Designing an antibody Fv against a Pedobacter DUF3630 family protein

Target, the DUF3630 family protein from Pedobacter: MAIYFKNEIPVVTIIHQIEKFLGESGFKSVLDYKEITLYVYDTADKAVLSIRFWLEGVEYKKLYADTAPEIDKLYNDIEHIILEY

Starting Fv, with heavy (H:) and light (L:) chains each numbered sequentially: VH: EVQLQQSGAELVRAGSSVKMSCKASGYTSPFDVMNWVKQRPGQGLEWIGYIVLGIGRTKYNEKFKGKTTLTVDKSSSTAYMQLRSLTSEDSAVYFCARNSADTNSYGMAYWGQGTTLTVSS VL: DISMTQGTSSLSARLGDRVTISCRASQDIDFFLNWYQQKPDGTVSLLIYYTDNLHSGVPSRFSGSGSGTDYSLTISTLEQEDIATYFCQQTYGDSTTFGGGTKLEIK

Structure prediction before any mutation:
């Protein structure tokens, strides 16, 4: 899914907001600085989501088609955070 | 392979406007931007602004908002920069520079050859 | 706007020298720092993005480092083709800005 930012906000602010939300929600995440991509892991340490940060938007996807309901909820919650920007 | 071809040198009178072009070839992503950068003789680089090639949204350096209009023609893959109310301070080389998909549009990976603008009184 | 200061505007070194060019931001830019090379003929190319990532095709003698407000470009073994002006650029703020440039000459 490709989402353009609606506001002129530094992308680092959005990254930090999502990292904070994930930590508060009990999900591990790792930022890959080479492509500025945040990988989200489930409780079994399996990478389940990726969020690739572009200058003007994000490419955001589930890494598997069949995800648990808690991952589907997380996906939607993150989307709402991105859409605030 | 991405190549940026800029329009030729311009000699224009003070008070007029000029519009220069930057034609891209090769692959574009929905998040690719075309930057415009000013360099006066013997000076450093100054960012003017960019245009998002896929949707035409612009972002300007505040210094250039009243001076500059950026547009894109998606059918020809050509970005344009118009400068208005020209003065001698606008005499410079102007580069277009396209961000790369592999740097998530953060690095200006591809640069045009530059367009020299000379403003006469 | 975030201002970028390159403390040295001109630098001379010998072939084979290790050269370090510095760049300081007016505030923390959280690794959002790129380096560009402008050859004497005016050609500009990206060297390094996000502090320390070499752009494709850039020789491995180039490296970047830094954090917070202080960043550096290093050429491990200076070669003749490295005669150029080097610019840092921050992409952290609302407007991207360049440093004033460091002209590198071989003596």
């Amino acid at each position: 899914m490709a989402i353009y930012f609606k506001n002129e906000i530094p992308v680092v602010t959005i990254i930090h907001q999502i990292e904070k939300f994930l930590g508060e929600s009990g999900f591990k995440s790792v930022l890959d600085y080479k492509e500025i991509t945040l990988y989200v892991y489930d409780t079994a340490d399996k990478a389940v989501l990726s969020i690739r940060f572009w200058l003007e938007g994000v490419e955001y996807k589930k890494l598997y088609a069949d995800t648990a309901p808690e991952i589907d909820k997380l996906y939607n919650d993150i989307e709402h955070i991105i859409l605030e920007y | 392979e991405v190549q940026l071809q800029q329009s030729g040198a311009e000699l224009v009178r003070a008070g007029s406007s000029v519009k220069m072009s930057c034609k891209a070839s090769g692959y574009t992503s929905p998040f690719d931007v075309m930057n415009w950068v000013k360099q006066r003789p013997g000076q450093g680089l100054e960012w003017i602004g960019y245009i998002v090639l896929g949707i035409g949204r612009t972002k300007y350096n505040e210094k250039f908002k009243g001076k500059t209009t950026l547009t894109v023609d998606k059918s020809s893959s050509t970005a344009y920069m118009q400068l208005r109310s020209l003065t001698s301070e606008d005499s410079a080389v102007y580069f277009c520079a396209r961000n790369s998909a592999d740097t998530n549009s953060y690095g200006m990976a591809y640069w045009g050859q530059g367009t020299t603008l000379t403003v006469s009184s | 706007d975030i201002s970028m200061t390159q403390g040295t505007s001109s630098l001379s070194a010998r072939l084979g020298d290790r050269v370090t060019i510095s760049c300081r931001a007016s505030q923390d830019i959280d690794f959002f720092l790129n380096w560009y090379q402008q050859k004497p003929d005016g050609t500009v190319s990206l060297l390094i993005y996000y502090t320390d990532n070499l752009h494709s095709g850039v020789p491995s003698r180039f490296s970047g480092s830094g954090s917070g407000t202080d960043y550096s470009l290093t050429i491990s073994t200076l070669e003749q083709e490295d005669i150029a002006t080097y610019f840092c650029q921050q992409t952290y703020g609302d407007s991207t800005t360049f440093g004033g440039g460091t002209k590198l000459e071989i003596k």

All structures and binding outcomes described here were predicted by computation, and none was measured in an assay.

Round 1. H:Y106F improved predicted binding over the starting design. In CDR-H3, the tyrosine had rested against target residues F53, W54 and L55 (target residues carry no prefix). Phenylalanine kept these neighbors and also reached V11, I15 and I36, while H:F31 lost touch with E56, V58 and E59. Removing the hydroxyl probably let the ring settle among nonpolar side chains without burying a polar group. The mutant became the reference, the best design so far and the base for further mutations.

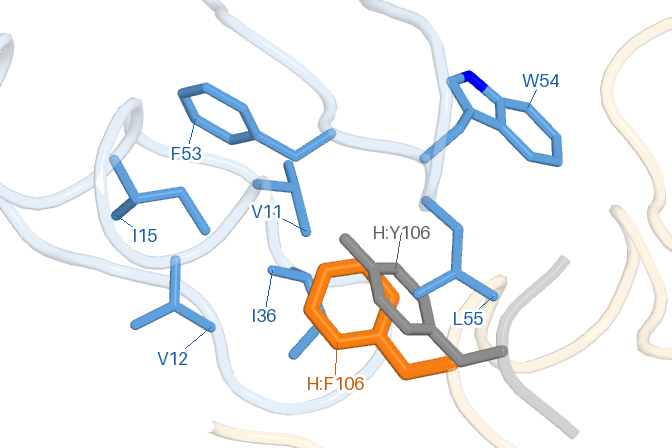
H:Y106F is shown with V11, I15, I36, F53, W54 and L55, with the old side chain gray, the new one orange and target residues blue. Only one of the repeated predictions is pictured each time, with dashes for its possible hydrogen bonds; the text follows the consensus of the predictions, so the two can differ.

Round 2. With H:V33M, the modelled interface deteriorated. Valine and methionine at this CDR-H1 position both touched L55, so the longer side chain found no new partner. H:F31 recovered E56, V58 and E59, while H:V52 lost Y4. These shifts do not clearly explain the result, though a compact valine may fit more easily than a flexible methionine. The reference stood.

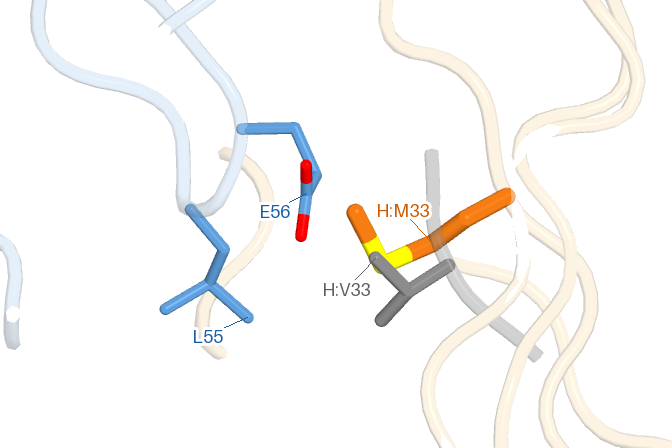
H:V33M is shown beside L55 and E56.

Round 3. H:Y50E+H:S105G+L:F32L was computed to be strongly unfavorable. In the reference, H:Y50 of CDR-H2 lay against L55 and E56 and hydrogen-bonded to E56. H:S105 of CDR-H3 touched W54 and bonded to the F53 backbone, and L:F32 of CDR-L1 touched V12. The mutant could not be placed reliably on the target, so its contacts are unknown. A glutamate near E56 could cause repulsion, but all three positions changed together. None of the mutations was kept.

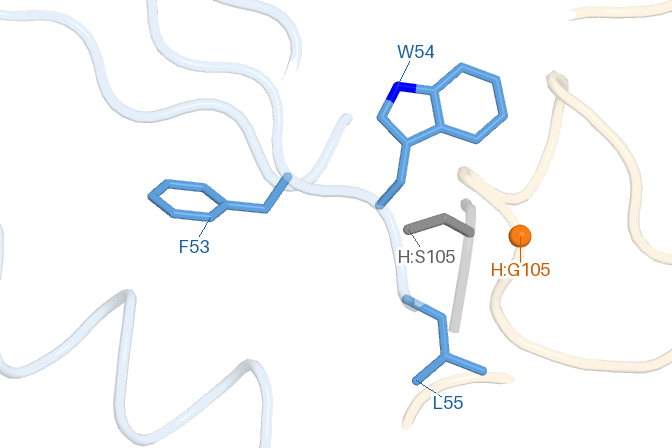
H:S105G is shown with F53, W54 and L55.

Round 4. H:S29H+L:Y50V was predicted to be beneficial. In CDR-H1, serine had only grazed W54, whereas histidine packed against it and hydrogen-bonded to E59. In CDR-L2, tyrosine had contacted Y33, and the smaller valine touched both Y33 and I36. L:D30 also gained a hydrogen bond to Y33, and H:F31 regained V58 and E59, although H:F106 lost F53. Better packing at either site could account for the gain. The pair entered the reference together.

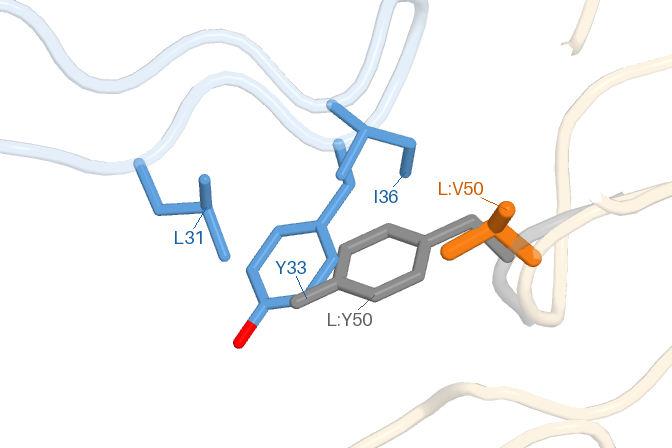
L:Y50V is shown with L31, Y33 and I36.

Round 5. H:Y50K sharply reduced predicted binding. Lysine formed a salt bridge with E56, replacing the tyrosine's hydrogen bond and packing there. Elsewhere, H:H29 lost W54 and E59, and H:F31 lost E59, while H:N99 picked up L55 and H:F106 regained F53. Complementary charge was evidently not enough. The position seems to need a neutral ring that can both cover the target's loop and donate a hydrogen bond, and the reference kept its tyrosine.

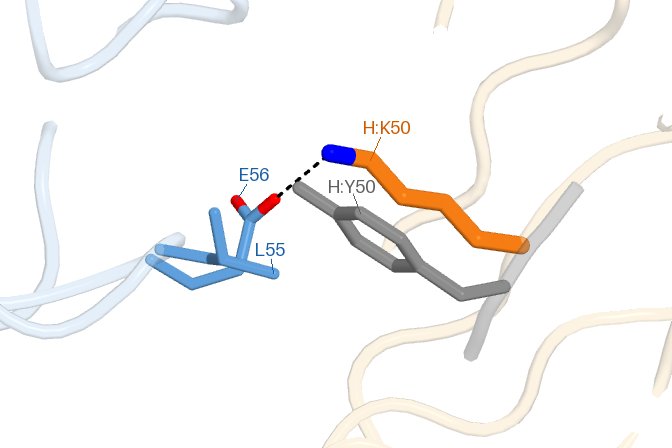
H:Y50K is shown next to L55 and E56.

Round 6. The modelled interface improved with H:H29F+H:A101S+H:T103S. H:F29 stayed against W54 but gave up the histidine's hydrogen bond to E59, suggesting that this bond was dispensable. In CDR-H3, H:S101 kept the alanine's contact with W54 but lost its backbone hydrogen bond to R52. That bond was now made by the backbone of H:S103, where threonine had had no stable contact. H:R57 also gained a bond to the N7 backbone. Aromatic packing or a resettled loop may have helped, but the contributions cannot be separated. All three mutations were carried forward.

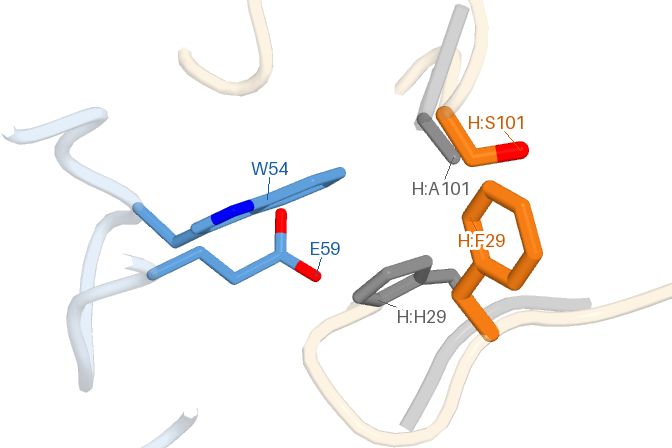
H:H29F and H:A101S are shown with W54 and E59.

Round 7. H:R57F proved far inferior by the score. This CDR-H2 arginine had formed a salt bridge with E56 and hydrogen bonds to the backbone of F5 and N7, linking two target loops. Phenylalanine offers neither charge nor hydrogen-bond donors, and the mutant yielded no trustworthy bound structure. Since this was the only mutation, the arginine's polar network is probably central to the modelled complex. The reference was retained.

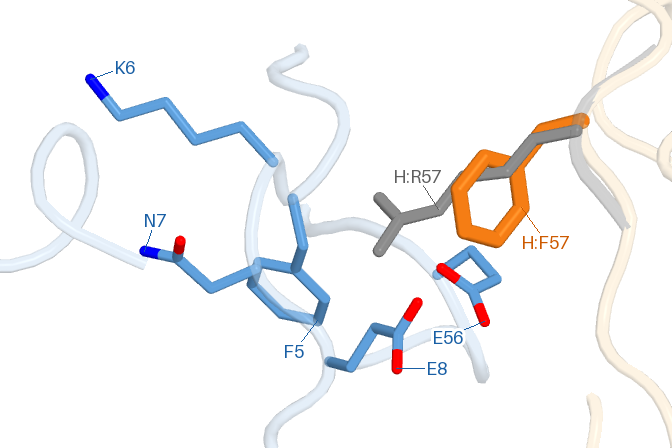
H:R57F is overlaid on the earlier design's pose, with F5, K6, N7, E8 and E56.

Round 8. Predicted binding fell steeply with H:F31I+H:K59H. The CDR-H1 phenylalanine had spread across A2, I3, Y4, W54, G57 and E59, whereas isoleucine reached only Y4, W54 and G57. Position H:59 in CDR-H2 remained marginal, with lysine brushing E56 and histidine brushing E8 and E56. H:R57 lost its bond to N7. Reduced coverage of the target's strands is the likelier cause, although H:F31I was not tried alone. Both mutations were discarded.

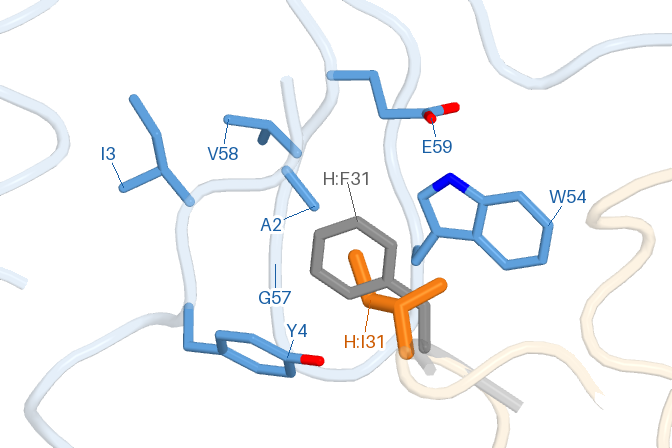
H:F31I is shown with A2, I3, Y4, W54, G57 and E59.

Round 9. H:Y50E+L:F32L was predicted to be highly deleterious. In this reference, H:Y50 contacted L55 and hydrogen-bonded to E56, while L:F32 lay against V12, Y33 and I36. As in round 3, no dependable binding geometry emerged, so the pair could disrupt the model without H:S105G. Repulsion from E56 and the loss of either aromatic ring are plausible causes, but the effect of L:F32L by itself remained unknown. The reference did not change.

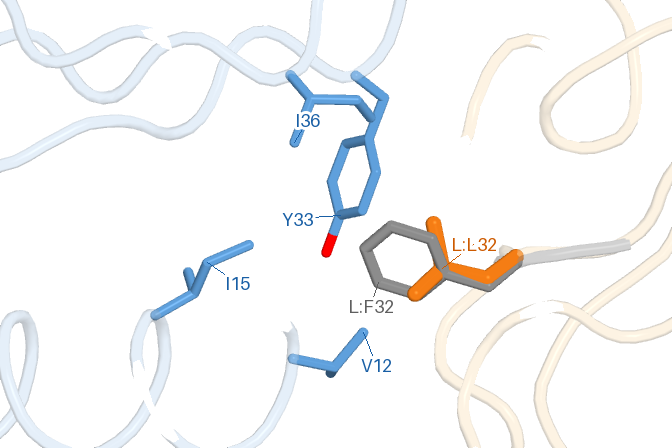
L:F32L is overlaid on the earlier design's pose, with V12, I15, Y33 and I36.

Round 10. H:S101Y+H:S105P was computed to be unfavorable. H:Y101 kept the contact with W54 and added a hydrogen bond to E59. H:P105 touched I36 as well as W54, but lost the serine's bond to the F53 backbone, and H:R57 lost its bond to N7. Proline cannot donate a hydrogen bond and restricts the backbone, which may have outweighed the added contacts. The bulk of tyrosine could also have mattered. Both serines stayed.

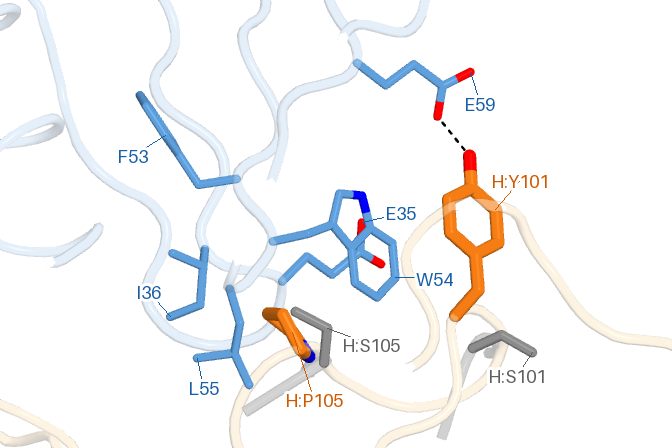
H:S105P and H:S101Y are shown with I36, F53, W54 and E59.

Round 11. H:F106L left predicted binding essentially unchanged. Leucine met the same residues as phenylalanine: V11, I36, W54 and L55. Read alongside round 1, this suggests that the site favors a sizable, wholly nonpolar side chain, which need not be aromatic. With no clear gain, the reference kept phenylalanine.

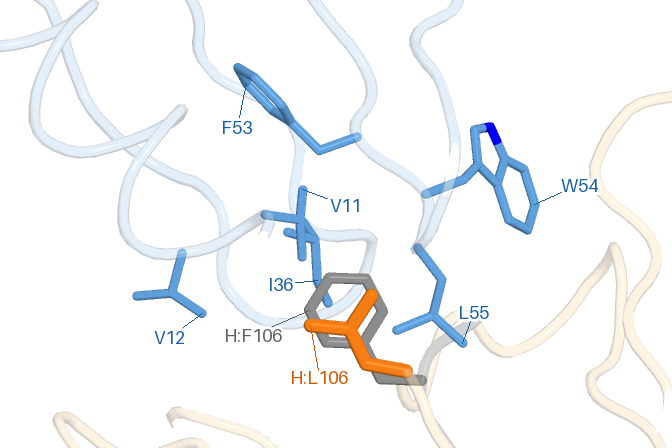
H:F106L is shown among V11, I36, W54 and L55.

Round 12. With H:F31L+H:G54T+L:G93Y, the modelled interface deteriorated severely. H:L31 retained A2, Y4, W54 and G57 and added V58, but lost I3 and E59. In CDR-H2, H:T54 hydrogen-bonded to Y4, which glycine had hardly reached. In CDR-L3, L:G93 had skimmed P10, whereas tyrosine found no lasting partner, and neighboring L:Y92 lost H16. The result agreed with round 8 in suggesting a need for a flat ring at H:31, although replacing either glycine could also have strained a loop. The set was dropped.

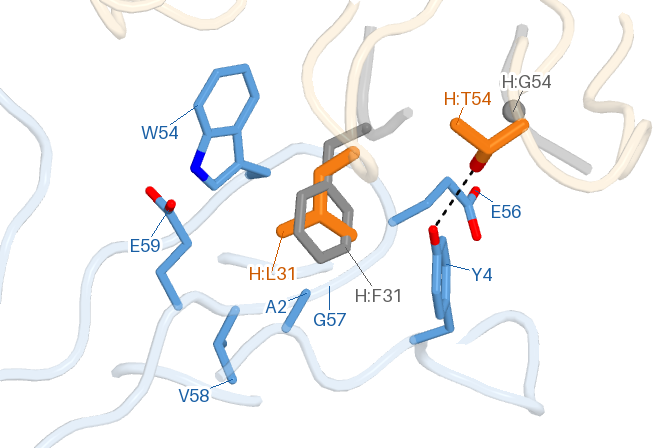
H:F31L and H:G54T are shown with A2, Y4, W54, G57, V58 and E59.

Round 13. H:P30A+H:F106G+L:D94F greatly reduced predicted binding. H:A30 in CDR-H1 preserved the proline's backbone hydrogen bond to Y4, and L:F94 in CDR-L3 touched P10 as aspartate had. H:G106, however, lost V11, I36 and W54 and scarcely reached L55. H:S105 also lost W54, L:Y49 lost K34 and L:Y92 lost H16. New bonds from H:N104 to the E35 and F53 backbone did not compensate. Emptying the hydrophobic site at H:106 is the most plausible explanation, though that mutation was not isolated. The reference remained in place.

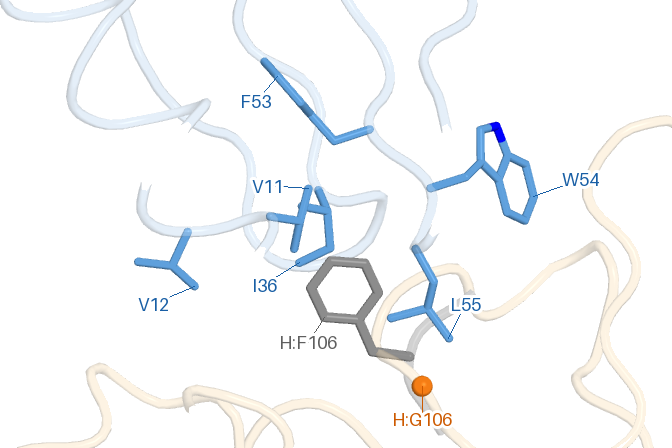
H:F106G is shown with V11, I36, W54 and L55.

Round 14. H:D32N+H:I55L+H:S101T was inferior by the score. Position H:32 in CDR-H1 stayed at the fringe of W54, and H:55 in CDR-H2 stayed against Y4. H:T101 traded the serine's packing on W54 for a backbone hydrogen bond to R52. H:N104 gained bonds to the Y33 and K34 backbone and H:F29 reached E59, while H:R57 lost N7 and L:N53 lost K34. This mixed exchange offers no clear explanation, and these conservative mutations were not adopted.

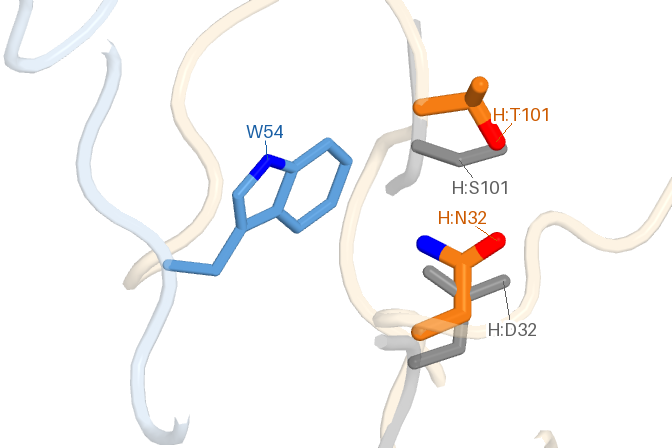
H:S101T and H:D32N are shown beside W54.

Round 15. H:Y50D+L:V50S was predicted to be strongly deleterious. H:D50 gave up the tyrosine's packing on L55 and E56 and its hydrogen bond, and placed a negative charge close to E56. L:S50 still touched Y33 and bonded to its backbone, but lost the valine's contact with I36. H:K59 gained a salt bridge with E56, while H:F31 lost E59. Repulsion and lost nonpolar packing probably both contributed. Neither mutation was kept.

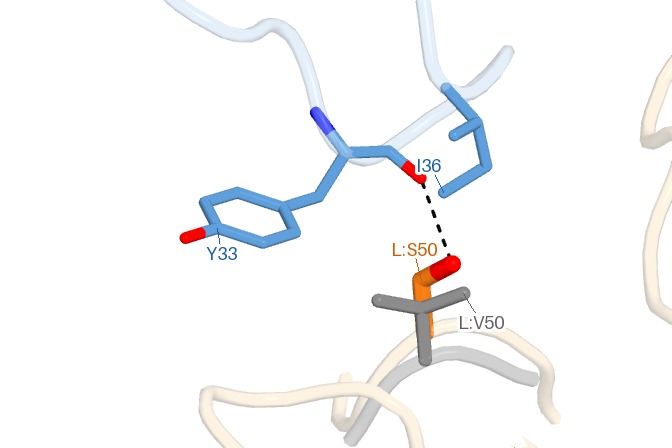
L:V50S is shown with Y33 and I36.

The best design overall was the reference established in round 6, which differed from the start by H:S29F+H:A101S+H:T103S+H:Y106F+L:Y50V. Its predicted binding was greatly improved over the starting design, and its interface was modelled with confidence.

Final Fv: VH: EVQLQQSGAELVRAGSSVKMSCKASGYTFPFDVMNWVKQRPGQGLEWIGYIVLGIGRTKYNEKFKGKTTLTVDKSSSTAYMQLRSLTSEDSAVYFCARNSSDSNSFGMAYWGQGTTLTVSS VL: DISMTQGTSSLSARLGDRVTISCRASQDIDFFLNWYQQKPDGTVSLLIYVTDNLHSGVPSRFSGSGSGTDYSLTISTLEQEDIATYFCQQTYGDSTTFGGGTKLEIK

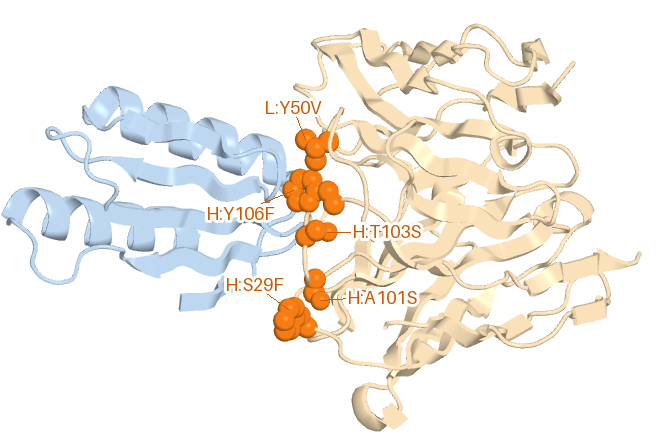
The whole final complex is shown with the target pale blue, the binder pale orange and side chains that differ from the start as orange spheres.

The predictions favor a binder that surrounds W54 with nonpolar packing and meets E56 with specific polar partners. The best-supported choices, each tested by a single mutation, are phenylalanine or leucine at H:106 against V11, I36, W54 and L55, tyrosine at H:50 against L55 and E56, and arginine at H:57 linking E56 to the F5 and N7 backbone. Valine is also preferred to methionine at H:33.

Evidence from combined mutations is less certain. It favors phenylalanine at H:31 across the target's strands, a ring at H:29 against W54, and serines at H:101, H:103 and H:105 along the R52 to W54 strand. On the light chain, it favors valine at L:50 against Y33 and I36 and, more tentatively, retaining L:F32. The predictions argue against either charge at H:50, loss of the arginine at H:57, a hydroxyl or an empty space at H:106, and aliphatic replacements at H:31. A new hydrogen bond or salt bridge is not expected to make up for lost packing at these sites.